The target is the antitoxin HicB from Microbacteriaceae.

Target sequence: MHKLSARAFRDDDGTWTIEIPELTSTSPSGATIVATGSATTFRGVSKAARDLASAWLDVEPAEVEVAVAVDAPDNIVQMIRESDRAEEEGNRARARGAQLRREAVQALREQGYPLEAAASVLGVSFQRVQKLAG

Starting binder sequence: SRRERSIRIHREMLEVSKANIENPPMRIVIVLRLFVKNIPKSAREANPELKELYDEIKKFLEEFEKIQKAQSQ

Modelled complex:
Amino acid sequence: MHKLSARAFRDDDGTWTIEIPELTSTSPSGATIVATGSATTFRGVSKAARDLASAWLDVEPAEVEVAVAVDAPDNIVQMIRESDRAEEEGNRARARGAQLRREAVQALREQGYPLEAAASVLGVSFQRVQKLAG
Amino acid sequence: SRRERSIRIHREMLEVSKANIENPPMRIVIVLRLFVKNIPKSAREANPELKELYDEIKKFLEEFEKIQKAQSQ
Repeated sequence: MHKLSARAFRDDDGTWTIEIPELTSTSPSGATIVATGSATTFRGVSKAARDLASAWLDVEPAEVEVAVAVDAPDNIVQMIRESDRAEEEGNRARARGAQLRREAVQALREQGYPLEAAASVLGVSFQRVQKLAG
Repeated sequence: SRRERSIRIHREMLEVSKANIENPPMRIVIVLRLFVKNIPKSAREANPELKELYDEIKKFLEEFEKIQKAQSQ
């Protein structure tokens, strides 16, 4: 069983370009030829990748397994990366807020506030302040 | 672009195959057959460079098939 990774990219005309970087050859000019194929539709990409790999390796299609990763345009990739960063910033902000609330409860307790009074100060339920106190 | 790179790579494959049309690297010839099979008319109409390459590959494959048939007889 040959296990390979392919990349698929949508062209402007709606067809798909498929590359299998693990499968290369050297041209007489010294250029690297990467196994490259195409599909007419997205649904056809997996079969096209299998056909390309099996042809390149001269094996039966049943002897290859090709995992296809879909490439996105650069502007979309950057948008996704910014989304991931924003979510991580939000996670850190929530964690900091929770820590500050725990510290506030601890400080109020050290100053003699009972938990019921601390709950009033924080504007949360008594049950919530019990959880924050630990 | 990816399409431009794909065109360059398939053109290299064509040149490799044409350099020894009587005994080309068959794995590359088969990939060229897949190229012709999988590029629809709408894509060729939208991209003159792709159409030129498609036509050249198809012409090569027709000539190669004639040579193969003659050698088998």

All structures and outcomes here were computed rather than measured, so each effect on binding should be read as a prediction.

## Variant 1: R2I

The predicted binding of the R2I variant paralleled that of the starting design. R2, in the binder's first helix, had rested against target F9 and formed a salt bridge with target D71, but also lay near the like-charged target R7. Isoleucine gave up both charge interactions and contacted target F9 and T17. Elsewhere, binder M13 and P40 lost touch with target W56 and T40, respectively. Gains and losses may have cancelled, and the start remained the working design.

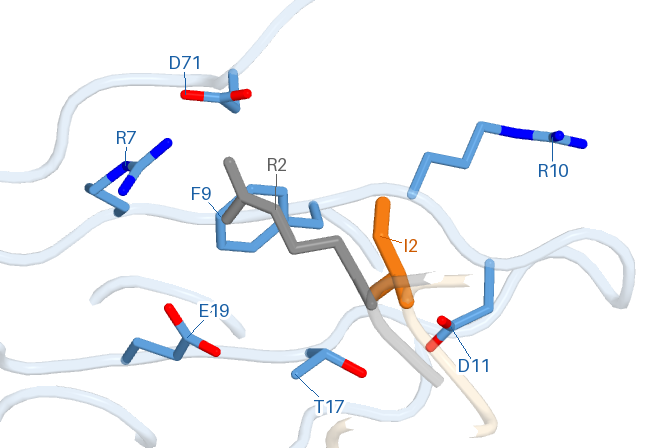
R2I, with the old side chain in gray, the new one in orange and target residues, including R7, F9, T17 and D71, in blue. The close-ups each come from a single predicted structure, whose polar contacts are dashed; the text follows the consensus of the predictions, so the two can differ.

## Variant 2: I28Y

I28Y was predicted to be strongly favorable. In the second helix, I28 had made no consistent contact with the target. Tyrosine reached target I33 and W56 and hydrogen-bonded to target S25, which binder R27 released. Binder E12 also took over from V16 against target S27, and binder N38 gained a backbone hydrogen bond to target T40. An aromatic ring with a polar tip seemed well suited to this hydrophobic patch bordered by a serine, and I28Y entered the working design.

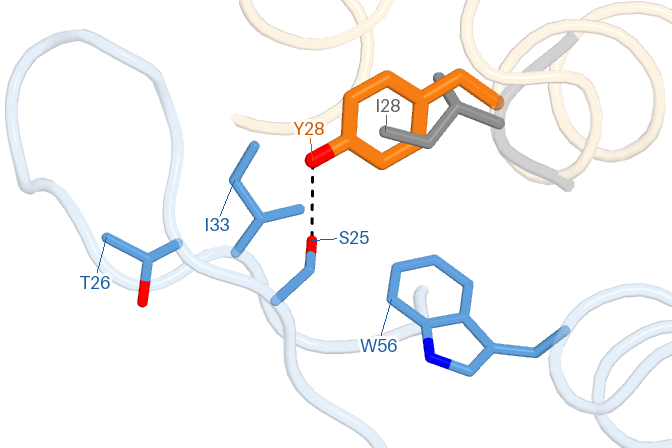
I28Y beside target S25, I33 and W56.

## Variant 3: V16W

In silico, V16W lowered affinity, and it was set aside. Both side chains met target P28 from the first helix, so the larger ring found no new partner, while binder E12 lost its packing against target S27. The added bulk may have disturbed that neighboring contact.

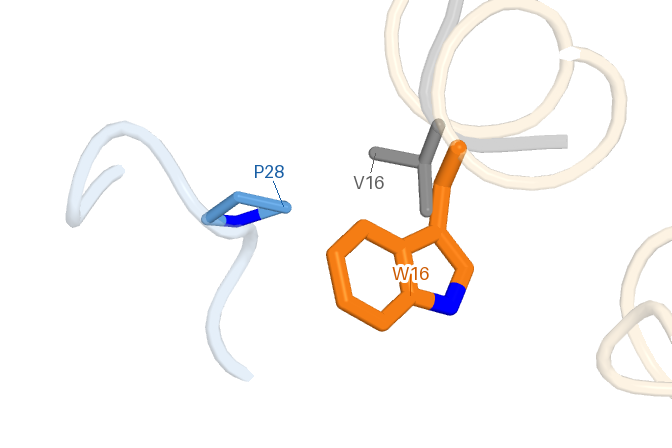
V16W beside target P28.

## Variant 4: E12Y

With E12Y, predicted binding moved sharply downward. From the first helix, glutamate had lain against target S27 and I33 and hydrogen-bonded to the serine. Tyrosine contacted target A31 and I33 but lost S27 altogether, suggesting that nonpolar contact was a poor substitute for a well-placed hydrogen-bond acceptor. E12 stayed.

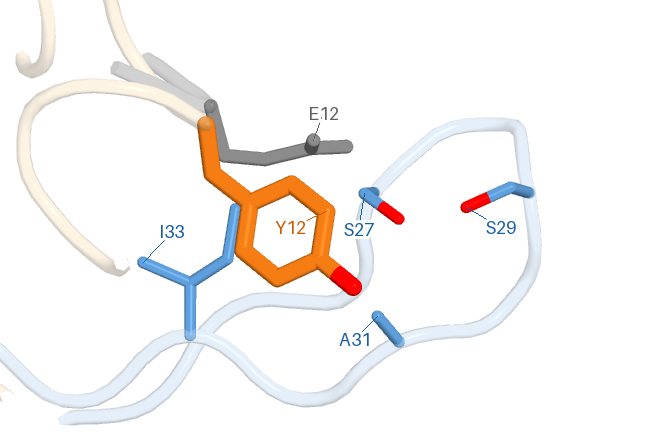
E12Y among target S27, S29, A31 and I33.

## Variant 5: N38V

N38V probably impaired binding, according to the prediction. At the end of the second helix, asparagine had hydrogen-bonded to the backbone of target S38. Valine kept the main-chain bond to target T40 and nestled against target S38, A39 and T40, but its side chain cannot form hydrogen bonds. That loss apparently outweighed both the extra packing and the relief of like-charge contacts elsewhere, and N38 was retained.

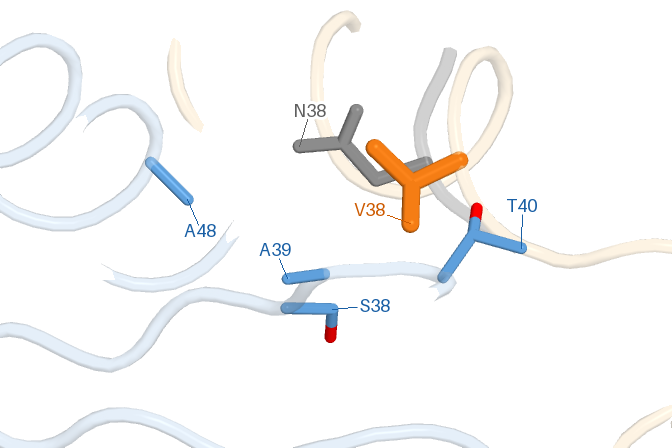
N38V alongside target S38, A39 and T40.

## Variant 6: R3K

The R3K variant roughly matched the working design in modelled binding. Early in the first helix, R3 had formed salt bridges with target D11 and D13 and a hydrogen bond with target T15. Lysine reproduced them all, so either long, positive side chain appeared to satisfy this acidic patch. The working design kept arginine.

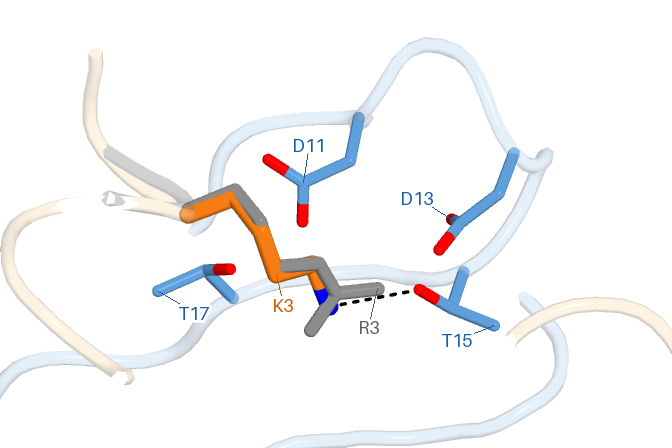
R3K with target D11, D13 and T15.

## Variant 7: R2E

R2E had essentially no predicted effect and was not adopted. Glutamate still leaned on target F9, but shed both the salt bridge to target D71 and the repulsion from target R7. Tolerance of a full charge reversal suggested that the arginine's charge brought little net benefit.

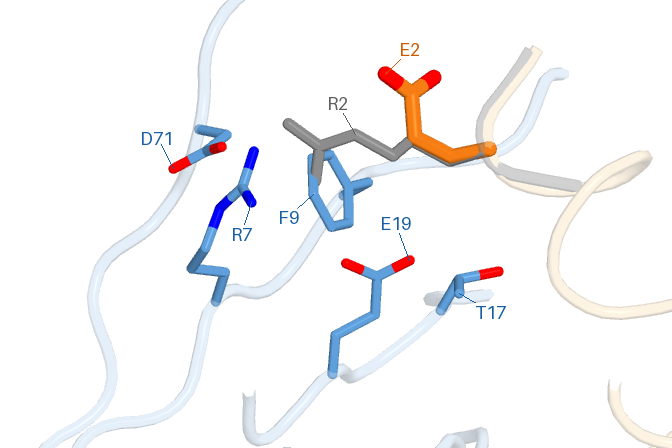
R2E near target R7, F9 and D71.

## Variant 8: R3Y

By computation, R3Y greatly reduced affinity. The binder could no longer be placed reliably on the target, so the tyrosine's contacts could not be read. Removing the charge that had paired with target D11 and D13 was a plausible cause, and R3 remained.

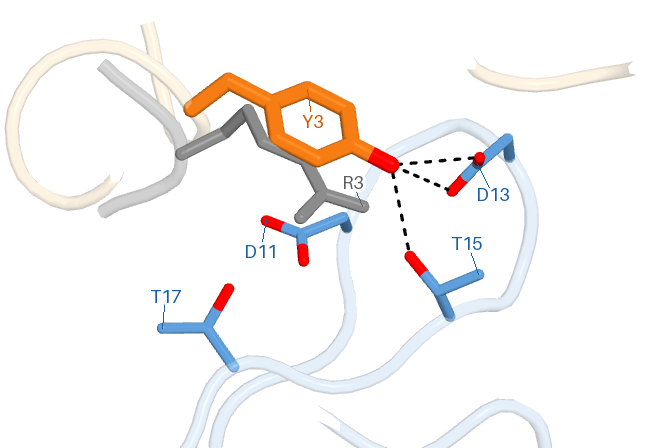
R3Y with target D11, D13, T15 and T17.

## Variant 9: I39R

I39R sent predicted binding steeply downward and was dropped. I39, in the loop after the second helix, had only grazed target S38, and the arginine variant had no dependable bound arrangement. So slight a contact did not explain the loss, though isoleucine may have supported the binder's own loop.

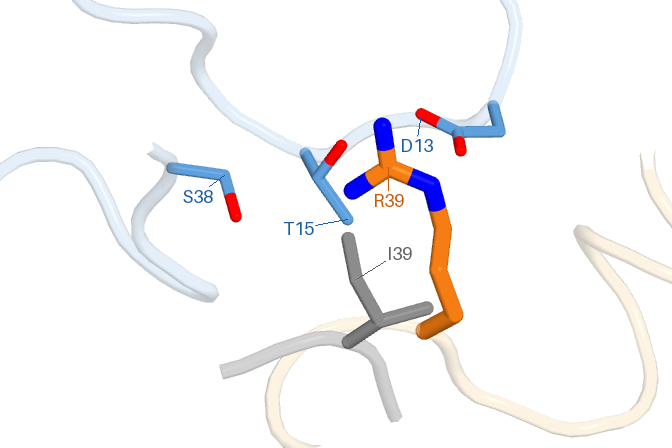
I39R near target D13, T15 and S38.

## Variant 10: R27K

R27K probably improved binding, as modelled, and joined I28Y in the working design. Arginine and lysine both lay against target W56 from the second helix, as their long aliphatic stems allow. The unchanged contacts offered no explanation for the gain.

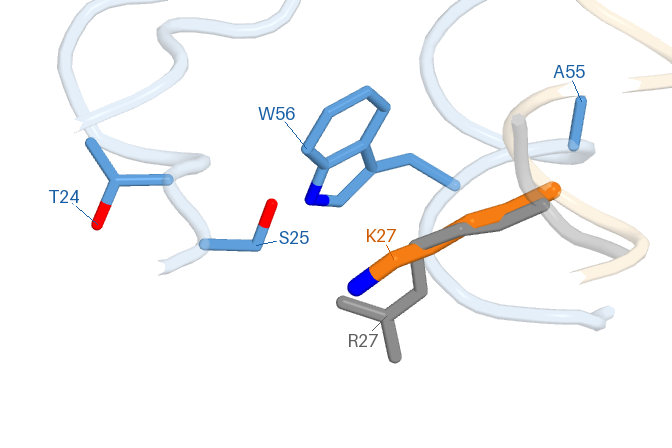
R27K beside target S25, A55 and W56.

## Variant 11: R3Y with K27 present

In this background, the R3Y variant's predicted binding fell far short of the working design's. This time the contacts were readable: Y3 hydrogen-bonded to target D13 and T15 and made a backbone hydrogen bond with target D11. The salt bridges were gone, however, and binder R2 and I9 lost packing against target D71 and T36, respectively. Taken with the tolerance for lysine, this argued that hydrogen bonds could not replace positive charge here. R3 was kept.

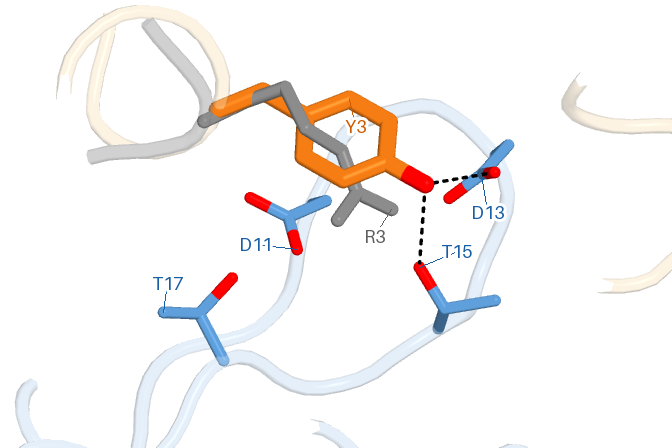
R3Y alongside target D11, D13 and T15.

## Variant 12: V16W with K27 present

V16W was again predicted to be unfavorable, and valine stayed. Tryptophan still touched only target P28, while binder E12 lost both its packing and its hydrogen bond with target S27. The recurrence supported the idea that bulk here unsettled the neighboring glutamate.

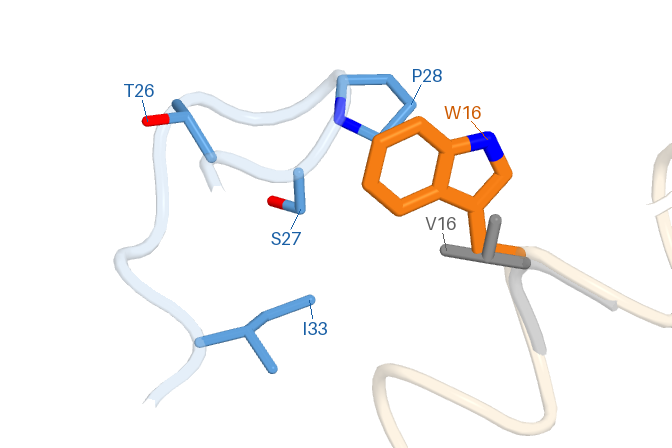
V16W with target S27, P28 and I33.

## Variant 13: V31M

In silico, V31M weakened affinity and was not carried forward. V31, in the second helix, had sat against target L52 and W56, and methionine extended to target A55 as well. Binder I9 and E12 picked up contacts, but I9 left target T36 and binder Y28 lost its hydrogen bond to target S25. The longer side chain may have shifted the interface at the tyrosine's expense.

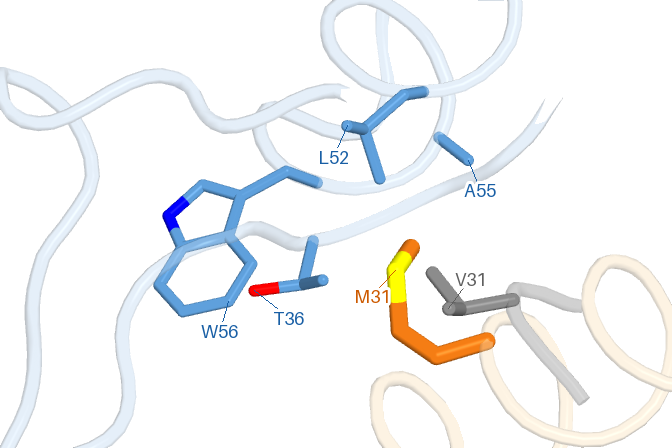
V31M among target L52, A55 and W56.

## Variant 14: Y28Q

For Y28Q, the predicted direction of binding was sharply downward. Tyrosine had bridged target S25, I33 and W56, whereas glutamine left the binder's placement uncertain. Glutamine can hydrogen-bond but has no broad nonpolar face, which suggested that the ring mattered. The working design retained Y28.

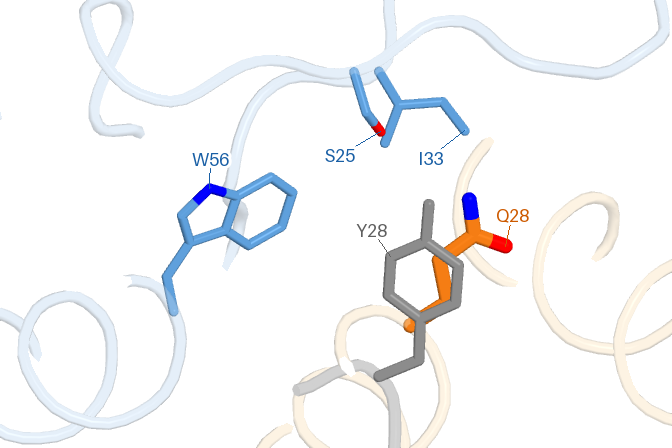
Y28Q beside target S25, I33 and W56.

## Variant 15: R2I with K27 and Y28 present

Here the prediction was that R2I probably improved binding, and it was adopted. As before, isoleucine settled against target F9 and T17, away from target R7 and D71. This time binder I9 moved from target T36 to I33, and the earlier losses at binder M13 and P40 did not recur. That may explain the different outcome: a replacement that was neutral in one background helped in another.

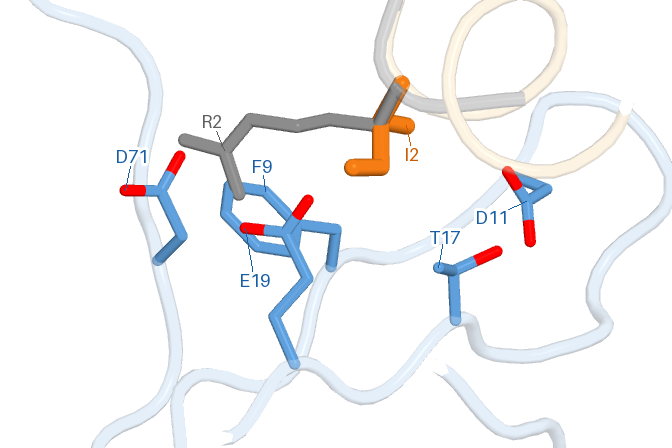
R2I with target F9, T17 and D71.

## Variant 16: I2V

The I2V variant's computed binding was on a par with the working design's. Valine preserved the contacts with target F9 and T17, so the smaller branched side chain seemed sufficient for this surface. I2 remained in place.

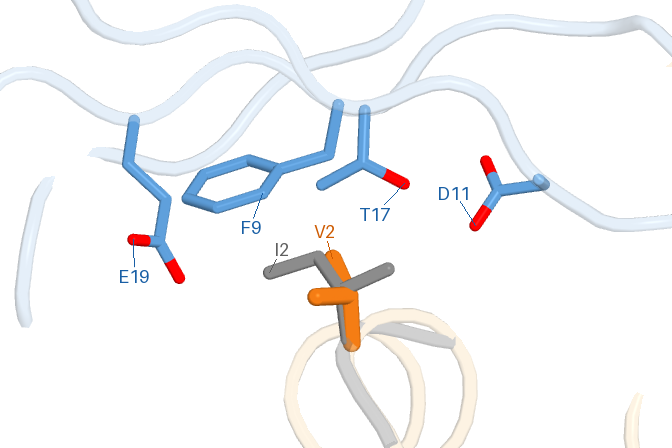
I2V beside target F9 and T17.

## Variant 17: I30R

I30R was favorable in the prediction and was kept. From the second helix, isoleucine had simply touched target A55. Arginine maintained that contact, hydrogen-bonded to the same residue's backbone and reached target D58 to form a salt bridge. These additions apparently outweighed the loss of binder M13 and V31 contacts with target W56.

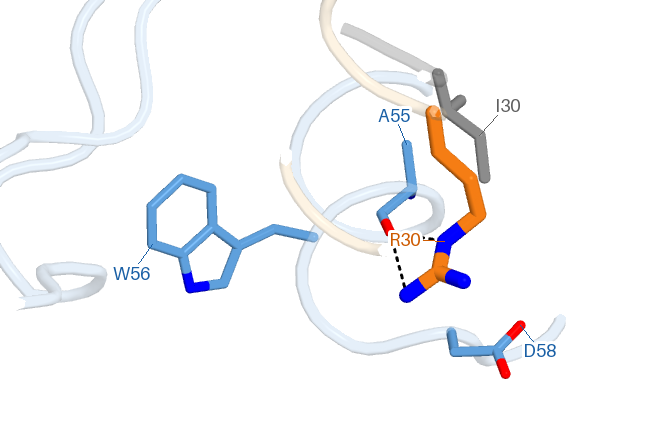
I30R with target A55, W56 and D58.

## The final design

The best design overall combined R2I, R27K, I28Y and I30R. It was predicted to bind far better than the start, with a confidently modelled interface.

Final binder sequence: SIRERSIRIHREMLEVSKANIENPPMKYVRVLRLFVKNIPKSAREANPELKELYDEIKKFLEEFEKIQKAQSQ

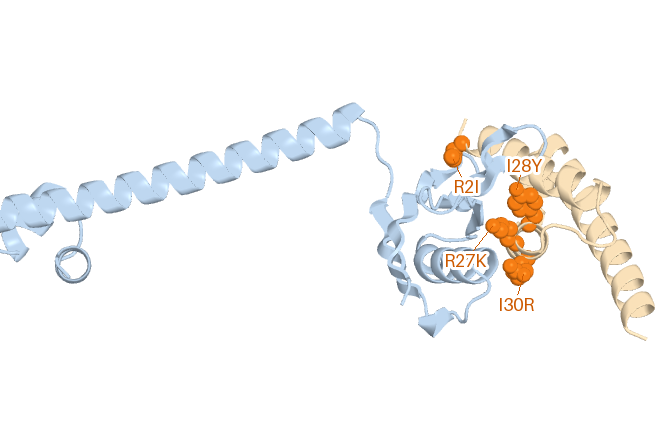
The whole final complex, with the target in pale blue, the binder in pale orange and the side chains that differ from the start as orange spheres.

## What this target wants from a binder

Along the binder's first helix, the predictions favored a positive residue, arginine or lysine, at position 3 facing target D11 and D13, and glutamate at 12 to hydrogen-bond with target S27 and S29. Isoleucine or valine at 2 suited target F9 and T17, although the advantage appeared only with binder K27 and Y28 present.

Along the second helix, the largest predicted gain came from tyrosine at 28, spanning target S25, I33 and W56. The predictions also favored lysine at 27 against target W56, arginine at 30 reaching target A55 and D58, and asparagine at 38 bonding to the backbone of target S38.

They argued against enlarging binder V16 to tryptophan or V31 to methionine, exchanging the charges at 3 or 12 for tyrosine, and placing glutamine at 28, valine at 38 or arginine at 39. Overall, the predictions favored added packing where it left the existing hydrogen bonds to target S25, S27 and S38 with a partner.